# Nanobody mutants against a DUF2442 domain-containing protein

The target is a DUF2442 domain-containing protein from Pseudomonadota.

Target sequence: MFPDVIAVETLPDYCLLLTFANNEQKRFDMKPYLHATVFQPLKDPNIFNRAHVDYGTVAWSDDIDIAPETLYSLSV

Starting nanobody, numbered sequentially along the chain: QVQLVESGGGLVQAGDSLRLSCAASGRTDSVNVMAWFRQAPGKEREFVAAIRLVDGRTYYADSVRGRFTISKDNAKNTVNLRMNSLKSEDTAIYYCAAMPIAFRHSGASEDLVTYWGQGTQVTVSS

The two are predicted to dock like this:
């Protein structure tokens, strides 16, 4: 099972700094996914900066989230 | 890279059942969701069903809920779509899809699909 996200901080250029329950810290680049319709609102920095932890995920709203297995497997 | 190979399509009568399979091979370690989409003649491709691979949570389009079941097979690296109570409006090319982005709230988004199968035809006659 992949660890839950326990903390998120937004970084410049649509990146996230993620802390996972196993105490690893990783960076996730959002830019490759911003073309998708579900993520279009995140192009506004005021919305992107609302990133927060929700049930072990990163969420920006009730409709926009990314599950921890994606965040863990694709972050560096 | 990931290869997806569908099987199980064919011609059936309304009310029949059919089972589609999708075998995934290659570097699947970044695939977190597998899904089925379908495209009827003259229509846009539409979502059918998805499965979140880490926990097996399933998602269905309203048009197929209660009739179709998506599942993953033990030790075979395959995803299946069991289609019961088929109707003529289910006639379409069915595509297996794989994507890296998993959501807590929904199953799949076509524009985040990274790998597509070639599709398998399902034809339902009355």
């Amino acid at each position: 099972m992949f660890p839950d996200v326990i903390a998120v901080e937004t970084l410049p250029d649509y990146c996230l700094l993620l802390t996972f329950a196993n105490n690893e810290q990783k960076r996730f680049d959002m830019k490759p996914y911003l073309h998708a319709t579900v993520f279009q609102p995140l192009k506004d920095p005021n919305i992107f900066n609302r990133a927060h932890v929700d049930y072990g995920t990163v969420a920006w709203s009730d409709d926009i989230d990314i599950a921890p297995e994606t965040l863990y497997s694709l972050s560096v | 890279q990931v290869q997806l190979v569908e099987s199980g399509g064919g011609l059936v009568q309304a009310g029949d059942s059919l089972r589609l399979s999708c075998a995934a091979s290659g570097r699947t370690d970044s695939v977190n969701v597998m899904a089925w989409f379908r495209q009827a003649p003259g229509k846009e491709r539409e979502f059918v069903a998805a499965i979140r691979l880490v926990d097996g949570r399933t998602y269905y389009a309203d048009s197929v809920r209660g009739r179709f079941t998506i599942s993953k097979d033990n030790a075979k690296n395959t995803v299946n779509l069991r289609m019961n109570s088929l109707k003529s409006e289910d006639t379409a090319i069915y595509y297996c899809a794989a994507m890296p982005i998993a959501f807590r709230h929904s199953g799949a988004s076509e524009d985040l699909v990274t790998y597509w199968g070639q599709g398998t035809q399902v034809t339902v006659s009355s």

All structures and binding outcomes here are computer predictions, not measurements.

## The patch around target Tyr33 and Phe39

The first mutant changes isoleucine 101 to phenylalanine in the binder's CDR3, and its predicted binding surpasses that of the starting design. Ile101 rests against target Tyr33 and Phe39. Phe101 keeps these partners and also reaches Phe28, Ile66, Thr70 and Leu74, suggesting that the larger ring fills a hydrophobic pocket more completely. This mutant becomes the current lead.

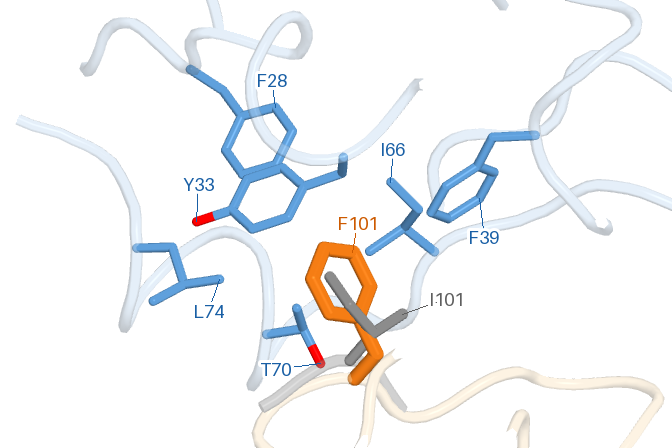
Isoleucine 101 to phenylalanine among target Phe28, Tyr33, Phe39, Ile66, Thr70 and Leu74, with the old side chain gray, the new one orange and target residues blue. The close-ups each come from a single predicted structure, whose polar contacts are dashed; the text counts only contacts that most of the models share.

For arginine 52 to glycine in CDR2 with leucine 112 to phenylalanine in CDR3, predicted binding falls sharply. In the current lead, Arg52 forms a salt bridge with target Glu69, and Leu112 lies against target Tyr33, Ala36 and Phe39. The mutant has no reliable modeled placement. Lost charge pairing or crowding by the new ring could each be responsible.

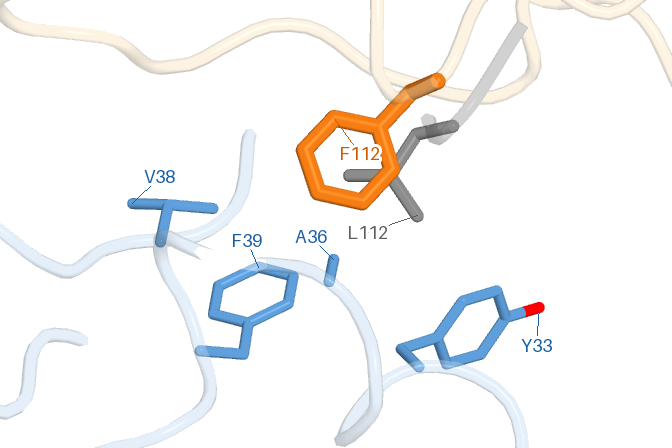
Leucine 112 to phenylalanine beside target Tyr33, Ala36, Val38 and Phe39.

Modeling suggests that, upon changing phenylalanine 103 to tyrosine and leucine 112 to isoleucine, both in CDR3, the binder loses much of its affinity. Phe103 contacts target Val38, Phe39 and Asp65 in the current lead, but the mutant's bound arrangement is uncertain. An added hydroxyl at 103 or branching nearer the backbone at 112 may disturb packing around Phe39.

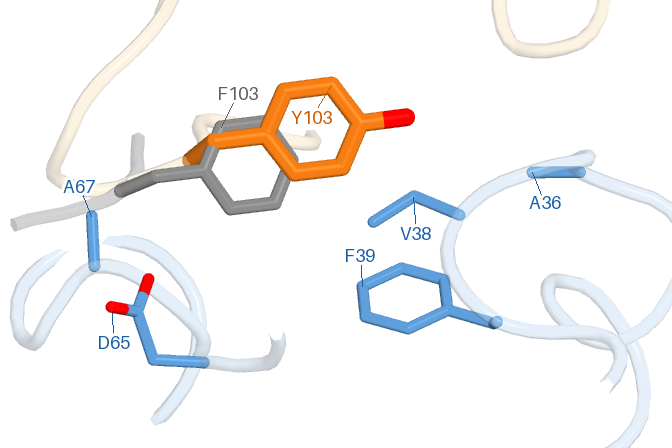
Phenylalanine 103 to tyrosine near target Ala36, Val38, Phe39, Asp65 and Ala67.

Asparagine 32 to leucine in CDR1, with phenylalanine 103 to leucine, likely leaves binding unchanged. Leu32 keeps the contact with target Glu69 and adds Thr70, while the smaller Leu103 retains only Phe39. Binder Arg104 gains a salt bridge to target Asp65, but binder Pro100 loses its backbone hydrogen bond to Thr70. Gains and losses may cancel, and the current lead stays.

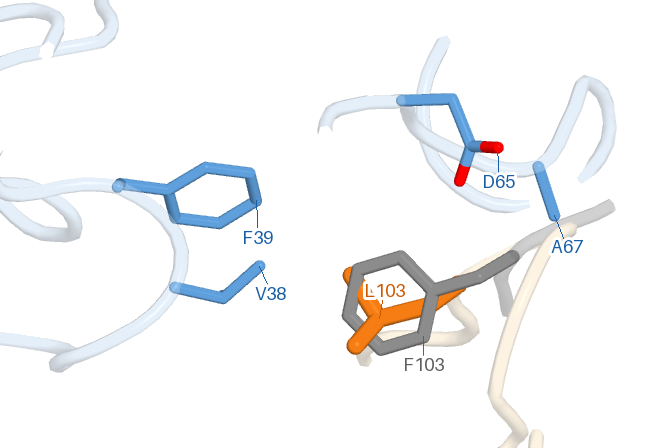
Phenylalanine 103 to leucine near target Val38, Phe39, Asp65 and Ala67.

## CDR2, CDR3 and the target's helices

Per the model, binding after valine 54 to isoleucine in CDR2 and phenylalanine 101 to leucine moves far below that of the current lead. Ile54 meets target Phe2 and Glu69, as valine does. Leu101 stays in the pocket but no longer reaches target Phe28 or Leu74. Incomplete filling is a plausible cause, although the mutations are not separated.

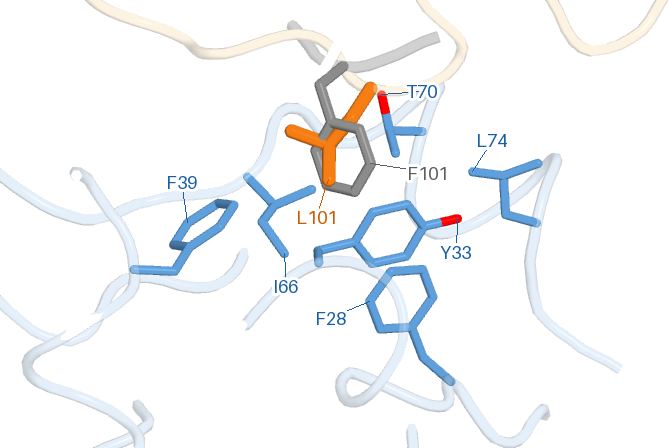
Phenylalanine 101 to leucine among target Phe28, Tyr33, Phe39, Ile66, Thr70 and Leu74.

With arginine 52 to tyrosine and phenylalanine 101 to alanine, predicted binding trails the current lead by a wide margin. The model cannot place this mutant with confidence. Tyrosine lacks the charge that pairs with target Glu69, and alanine's methyl group would leave the pocket largely empty, so both may contribute.

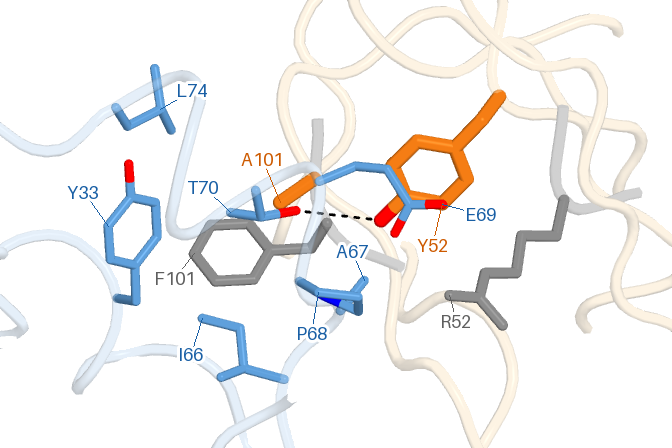
Phenylalanine 101 to alanine and arginine 52 to tyrosine near target Tyr33, Ile66, Glu69, Thr70 and Leu74.

Combining phenylalanine 103 to leucine with aspartate 111 to glutamate, also in CDR3, sends predicted binding steeply downward. Glu111 preserves aspartate's hydrogen bonds to target His35 and Thr37, and Leu103 keeps Val38 and Phe39 but loses Asp65. Binder Phe101 slips away from target Leu74. These small shifts do not explain so large a drop. Because Leu103 is tolerated alongside Leu32, the longer acid is the likelier cause.

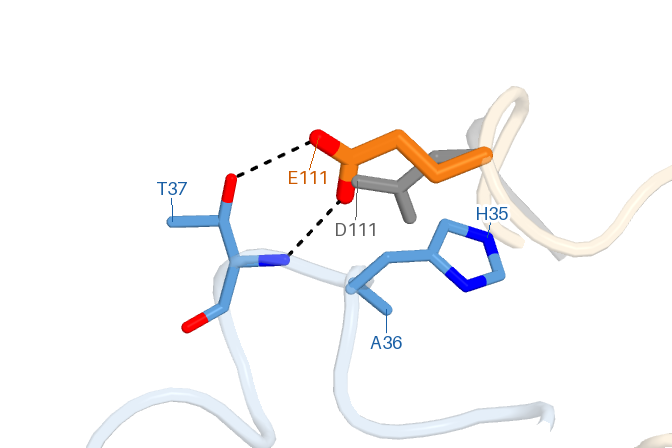
Aspartate 111 to glutamate beside target His35, Ala36 and Thr37.

Upon changing phenylalanine 101 to histidine, the modeled binder loses a great deal of affinity. His101 still touches target Tyr33, Phe39 and Thr70 but gives up Phe28, Ile66 and Leu74. A ring alone appears insufficient: this smaller, more polar one is probably a poor match for the hydrophobic lining.

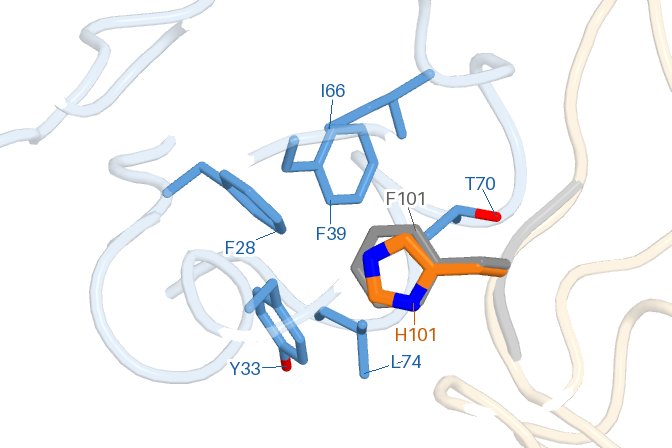
Phenylalanine 101 to histidine among target Phe28, Tyr33, Phe39, Ile66, Thr70 and Leu74.

Phenylalanine 103 to asparagine with leucine 112 to valine likely gives much worse binding. No dependable complex emerges. Both original side chains cover target Phe39, and making one polar while shortening the other would be expected to weaken that nonpolar packing.

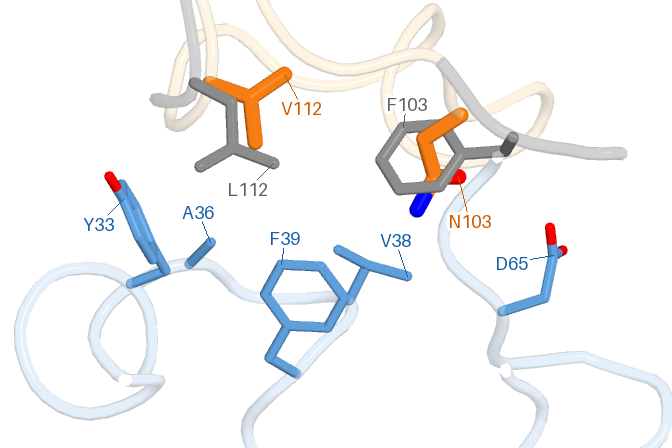
Phenylalanine 103 to asparagine and leucine 112 to valine, laid onto the current lead's pose, near target Tyr33, Ala36, Val38, Phe39 and Asp65.

## CDR1 and the edges of the CDR3 contact

Per the model, binding after asparagine 32 to leucine and serine 109 to alanine in CDR3 moves upward. Leu32 again extends its contact from target Glu69 to Thr70. Ser109 only grazes target Val38, and Ala109 has no stable partner. Binder Pro100 loses its contacts with target Thr70 and Leu74, and Phe101 loses Phe28. Added nonpolar surface at 32 may help, but the contacts do not clearly explain the gain or assign it to either mutation. Both are carried into the current lead.

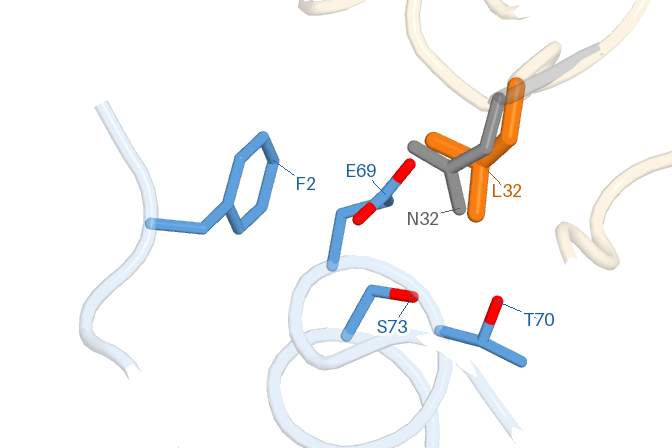
Asparagine 32 to leucine near target Phe2, Glu69, Thr70 and Ser73.

With methionine 99 to glycine in CDR3 and phenylalanine 103 to leucine, predicted binding exceeds that of the current lead. Neither residue at 99 steadily touches the target, and Leu103 keeps Phe39 while releasing Val38 and Asp65. Binder Pro100 recovers its hydrogen bond to target Thr70 and its packing against Leu74, and Leu32 trades Thr70 for target Phe2. Glycine may let the loop settle differently, though its effect is not isolated. This mutant becomes the current lead.

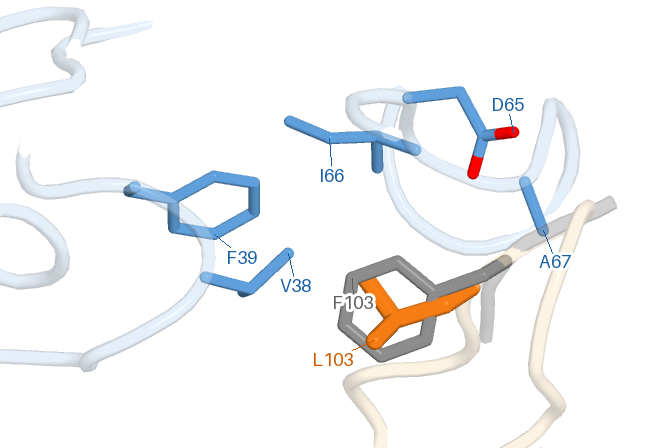
Phenylalanine 103 to leucine near target Val38, Phe39, Asp65, Ile66 and Ala67.

## The target's acidic residues and nearby backbone

Arginine 52 to tyrosine, on its own, drives predicted binding sharply downward. The salt bridge with target Glu69 gives way to a contact with target Ala67, and binder Asp55 now lies close to the like-charged Glu69. Binder Arg104 also loses its salt bridges to target Asp54 and Asp65. Arg52 therefore seems both to anchor CDR2 and to offset neighboring negative charges.

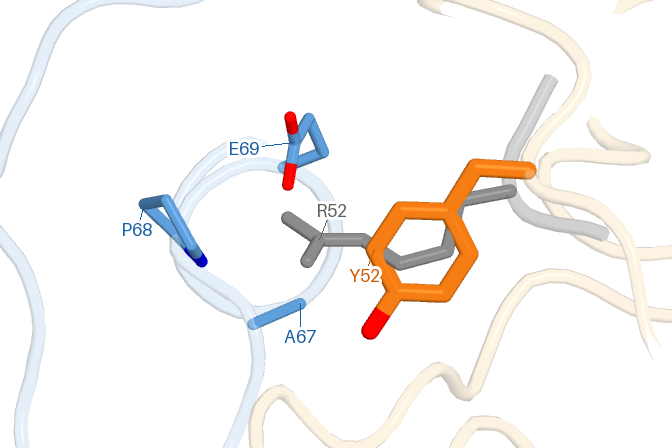
Arginine 52 to tyrosine beside target Ala67, Pro68 and Glu69.

Modeling suggests that, upon changing threonine 114 to aspartate in CDR3, the binder retains its affinity. Neither side chain makes lasting contact with the target, which probably explains why the added charge matters little. The mutation is not carried forward.

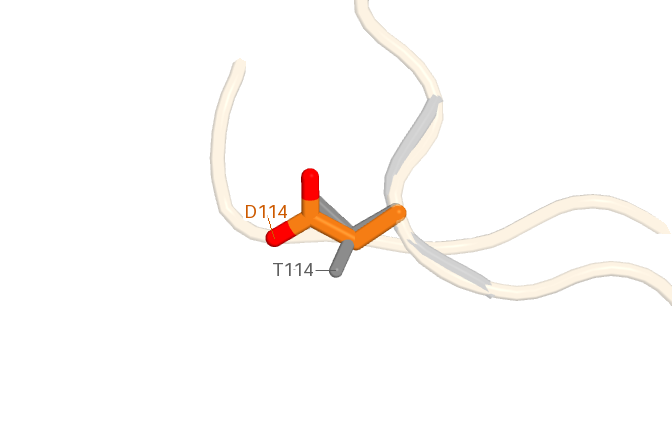
Threonine 114 to aspartate, with no target residue close enough to be drawn.

Alanine 102 to phenylalanine, in CDR3, likely makes binding far worse. The backbone of Ala102 hydrogen bonds to target Thr70 and to the backbone of target Ala67. Phe102 keeps the Thr70 bond but merely leans against Ala67, while binder Phe101 loses target Phe28 and binder Arg104 loses Thr57. The bulky ring probably prevents the close approach that backbone pairing needs.

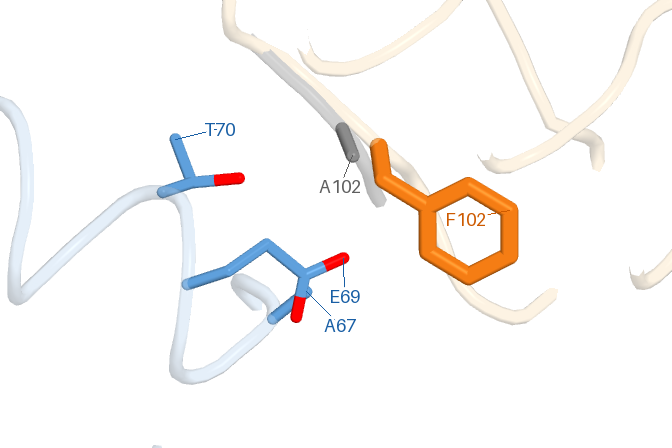
Alanine 102 to phenylalanine beside target Ala67, Glu69 and Thr70.

Per the model, binding after arginine 52 to proline and leucine 103 to lysine drops far below that of the current lead. The mutant's position on the target is unresolved. Proline removes the partner of target Glu69 and restricts the backbone, while lysine brings a charge to the residue covering target Phe39. Either could be costly.

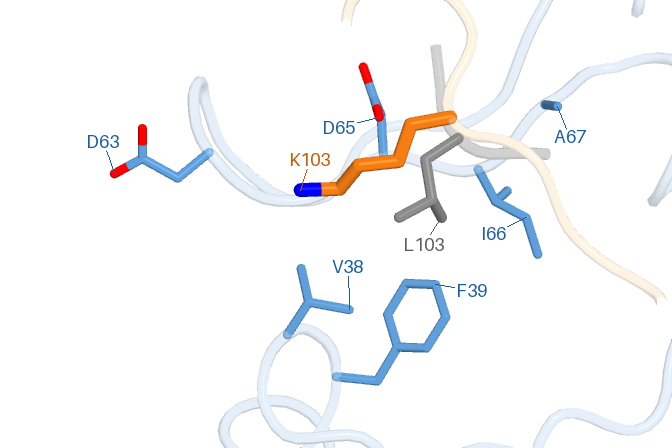
Leucine 103 to lysine near target Val38, Phe39, Asp63, Asp65, Ile66 and Ala67.

With histidine 105 to phenylalanine in CDR3 and threonine 114 to aspartate, predicted binding trails that of the current lead. Phe105 keeps the backbone hydrogen bond to target Asp65 and touches Asp62, but loses histidine's hydrogen bond to Asp63. Binder Arg104 also loses its salt bridge to Asp65. Asp114 remains out of contact and is neutral alone, so the likely cause is a nonpolar ring in an acidic loop.

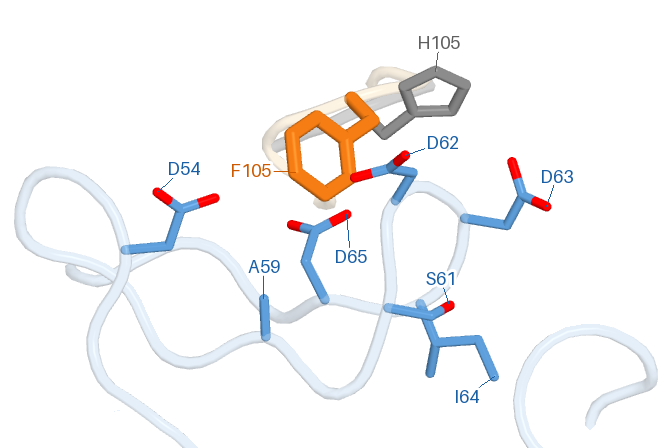
Histidine 105 to phenylalanine near target Asp54, Asp62, Asp63 and Asp65.

For leucine 103 to glutamate with histidine 105 to phenylalanine, predicted binding falls steeply. The model finds no convincing bound arrangement. The drop exceeds that of the preceding Phe105 mutant, suggesting an added penalty from Glu103, which would replace nonpolar packing on target Phe39 with a negative charge near target Asp65.

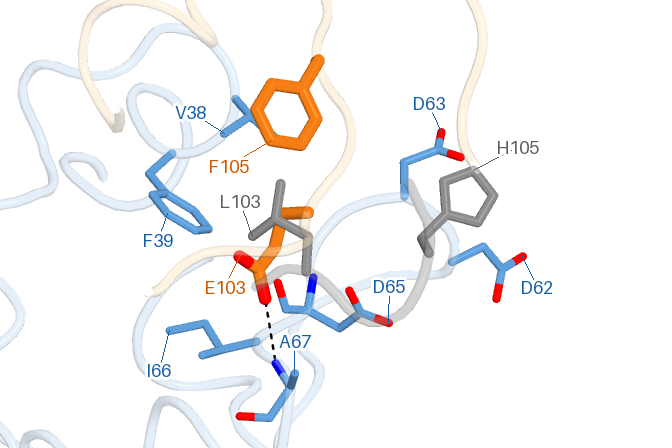
Leucine 103 to glutamate and histidine 105 to phenylalanine near target Val38, Phe39, Asp62, Asp63 and Asp65.

## The complete interface

The best design overall carries asparagine 32 to leucine, methionine 99 to glycine, isoleucine 101 to phenylalanine, phenylalanine 103 to leucine and serine 109 to alanine. It is predicted to bind far better than the starting nanobody, through a confidently modeled interface.

Final sequence: QVQLVESGGGLVQAGDSLRLSCAASGRTDSVLVMAWFRQAPGKEREFVAAIRLVDGRTYYADSVRGRFTISKDNAKNTVNLRMNSLKSEDTAIYYCAAGPFALRHSGAAEDLVTYWGQGTQVTVSS

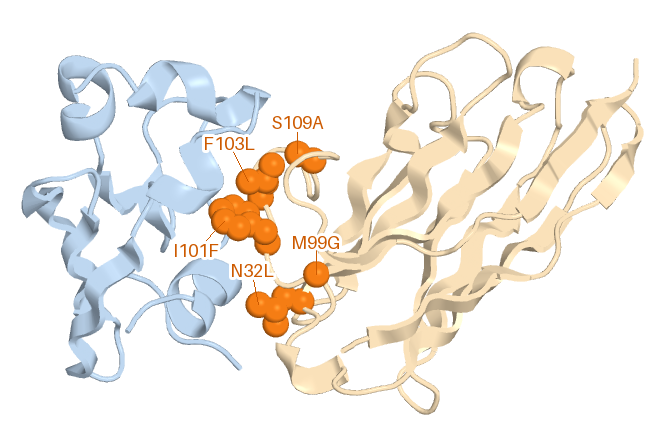
The final complex, with the target pale blue, the binder pale orange and side chains that differ from the start as orange spheres.

The predictions favor a binder whose CDR3 covers the target's hydrophobic patch while polar side chains meet its acidic residues. Binder position 101 is best served by phenylalanine, which spans the pocket from target Tyr33 and Phe39 to Phe28 and Leu74. Nonpolar residues suit the surface around target Phe39: leucine or phenylalanine at binder 103, and leucine at 112, although replacements there appear only in double mutants. A small residue at binder 102 allows backbone pairing with target Ala67, next to the hydrogen bond from binder Pro100 to target Thr70.

Around this core, the predictions favor arginine at binder 52 opposite target Glu69, histidine at 105 opposite target Asp63 and, less certainly, aspartate at 111 against target His35 and Thr37. Binder Arg104, never mutated, pairs with target Asp54 and Asp65. Binder Leu32, Gly99 and Ala109 are supported only in combination with other mutations. The modeled results argue against smaller or more polar residues at 101, bulk at 102, polar or charged residues at 103, a nonpolar ring at 105 and, in every mutant that tries it, removal of the positive charge at 52.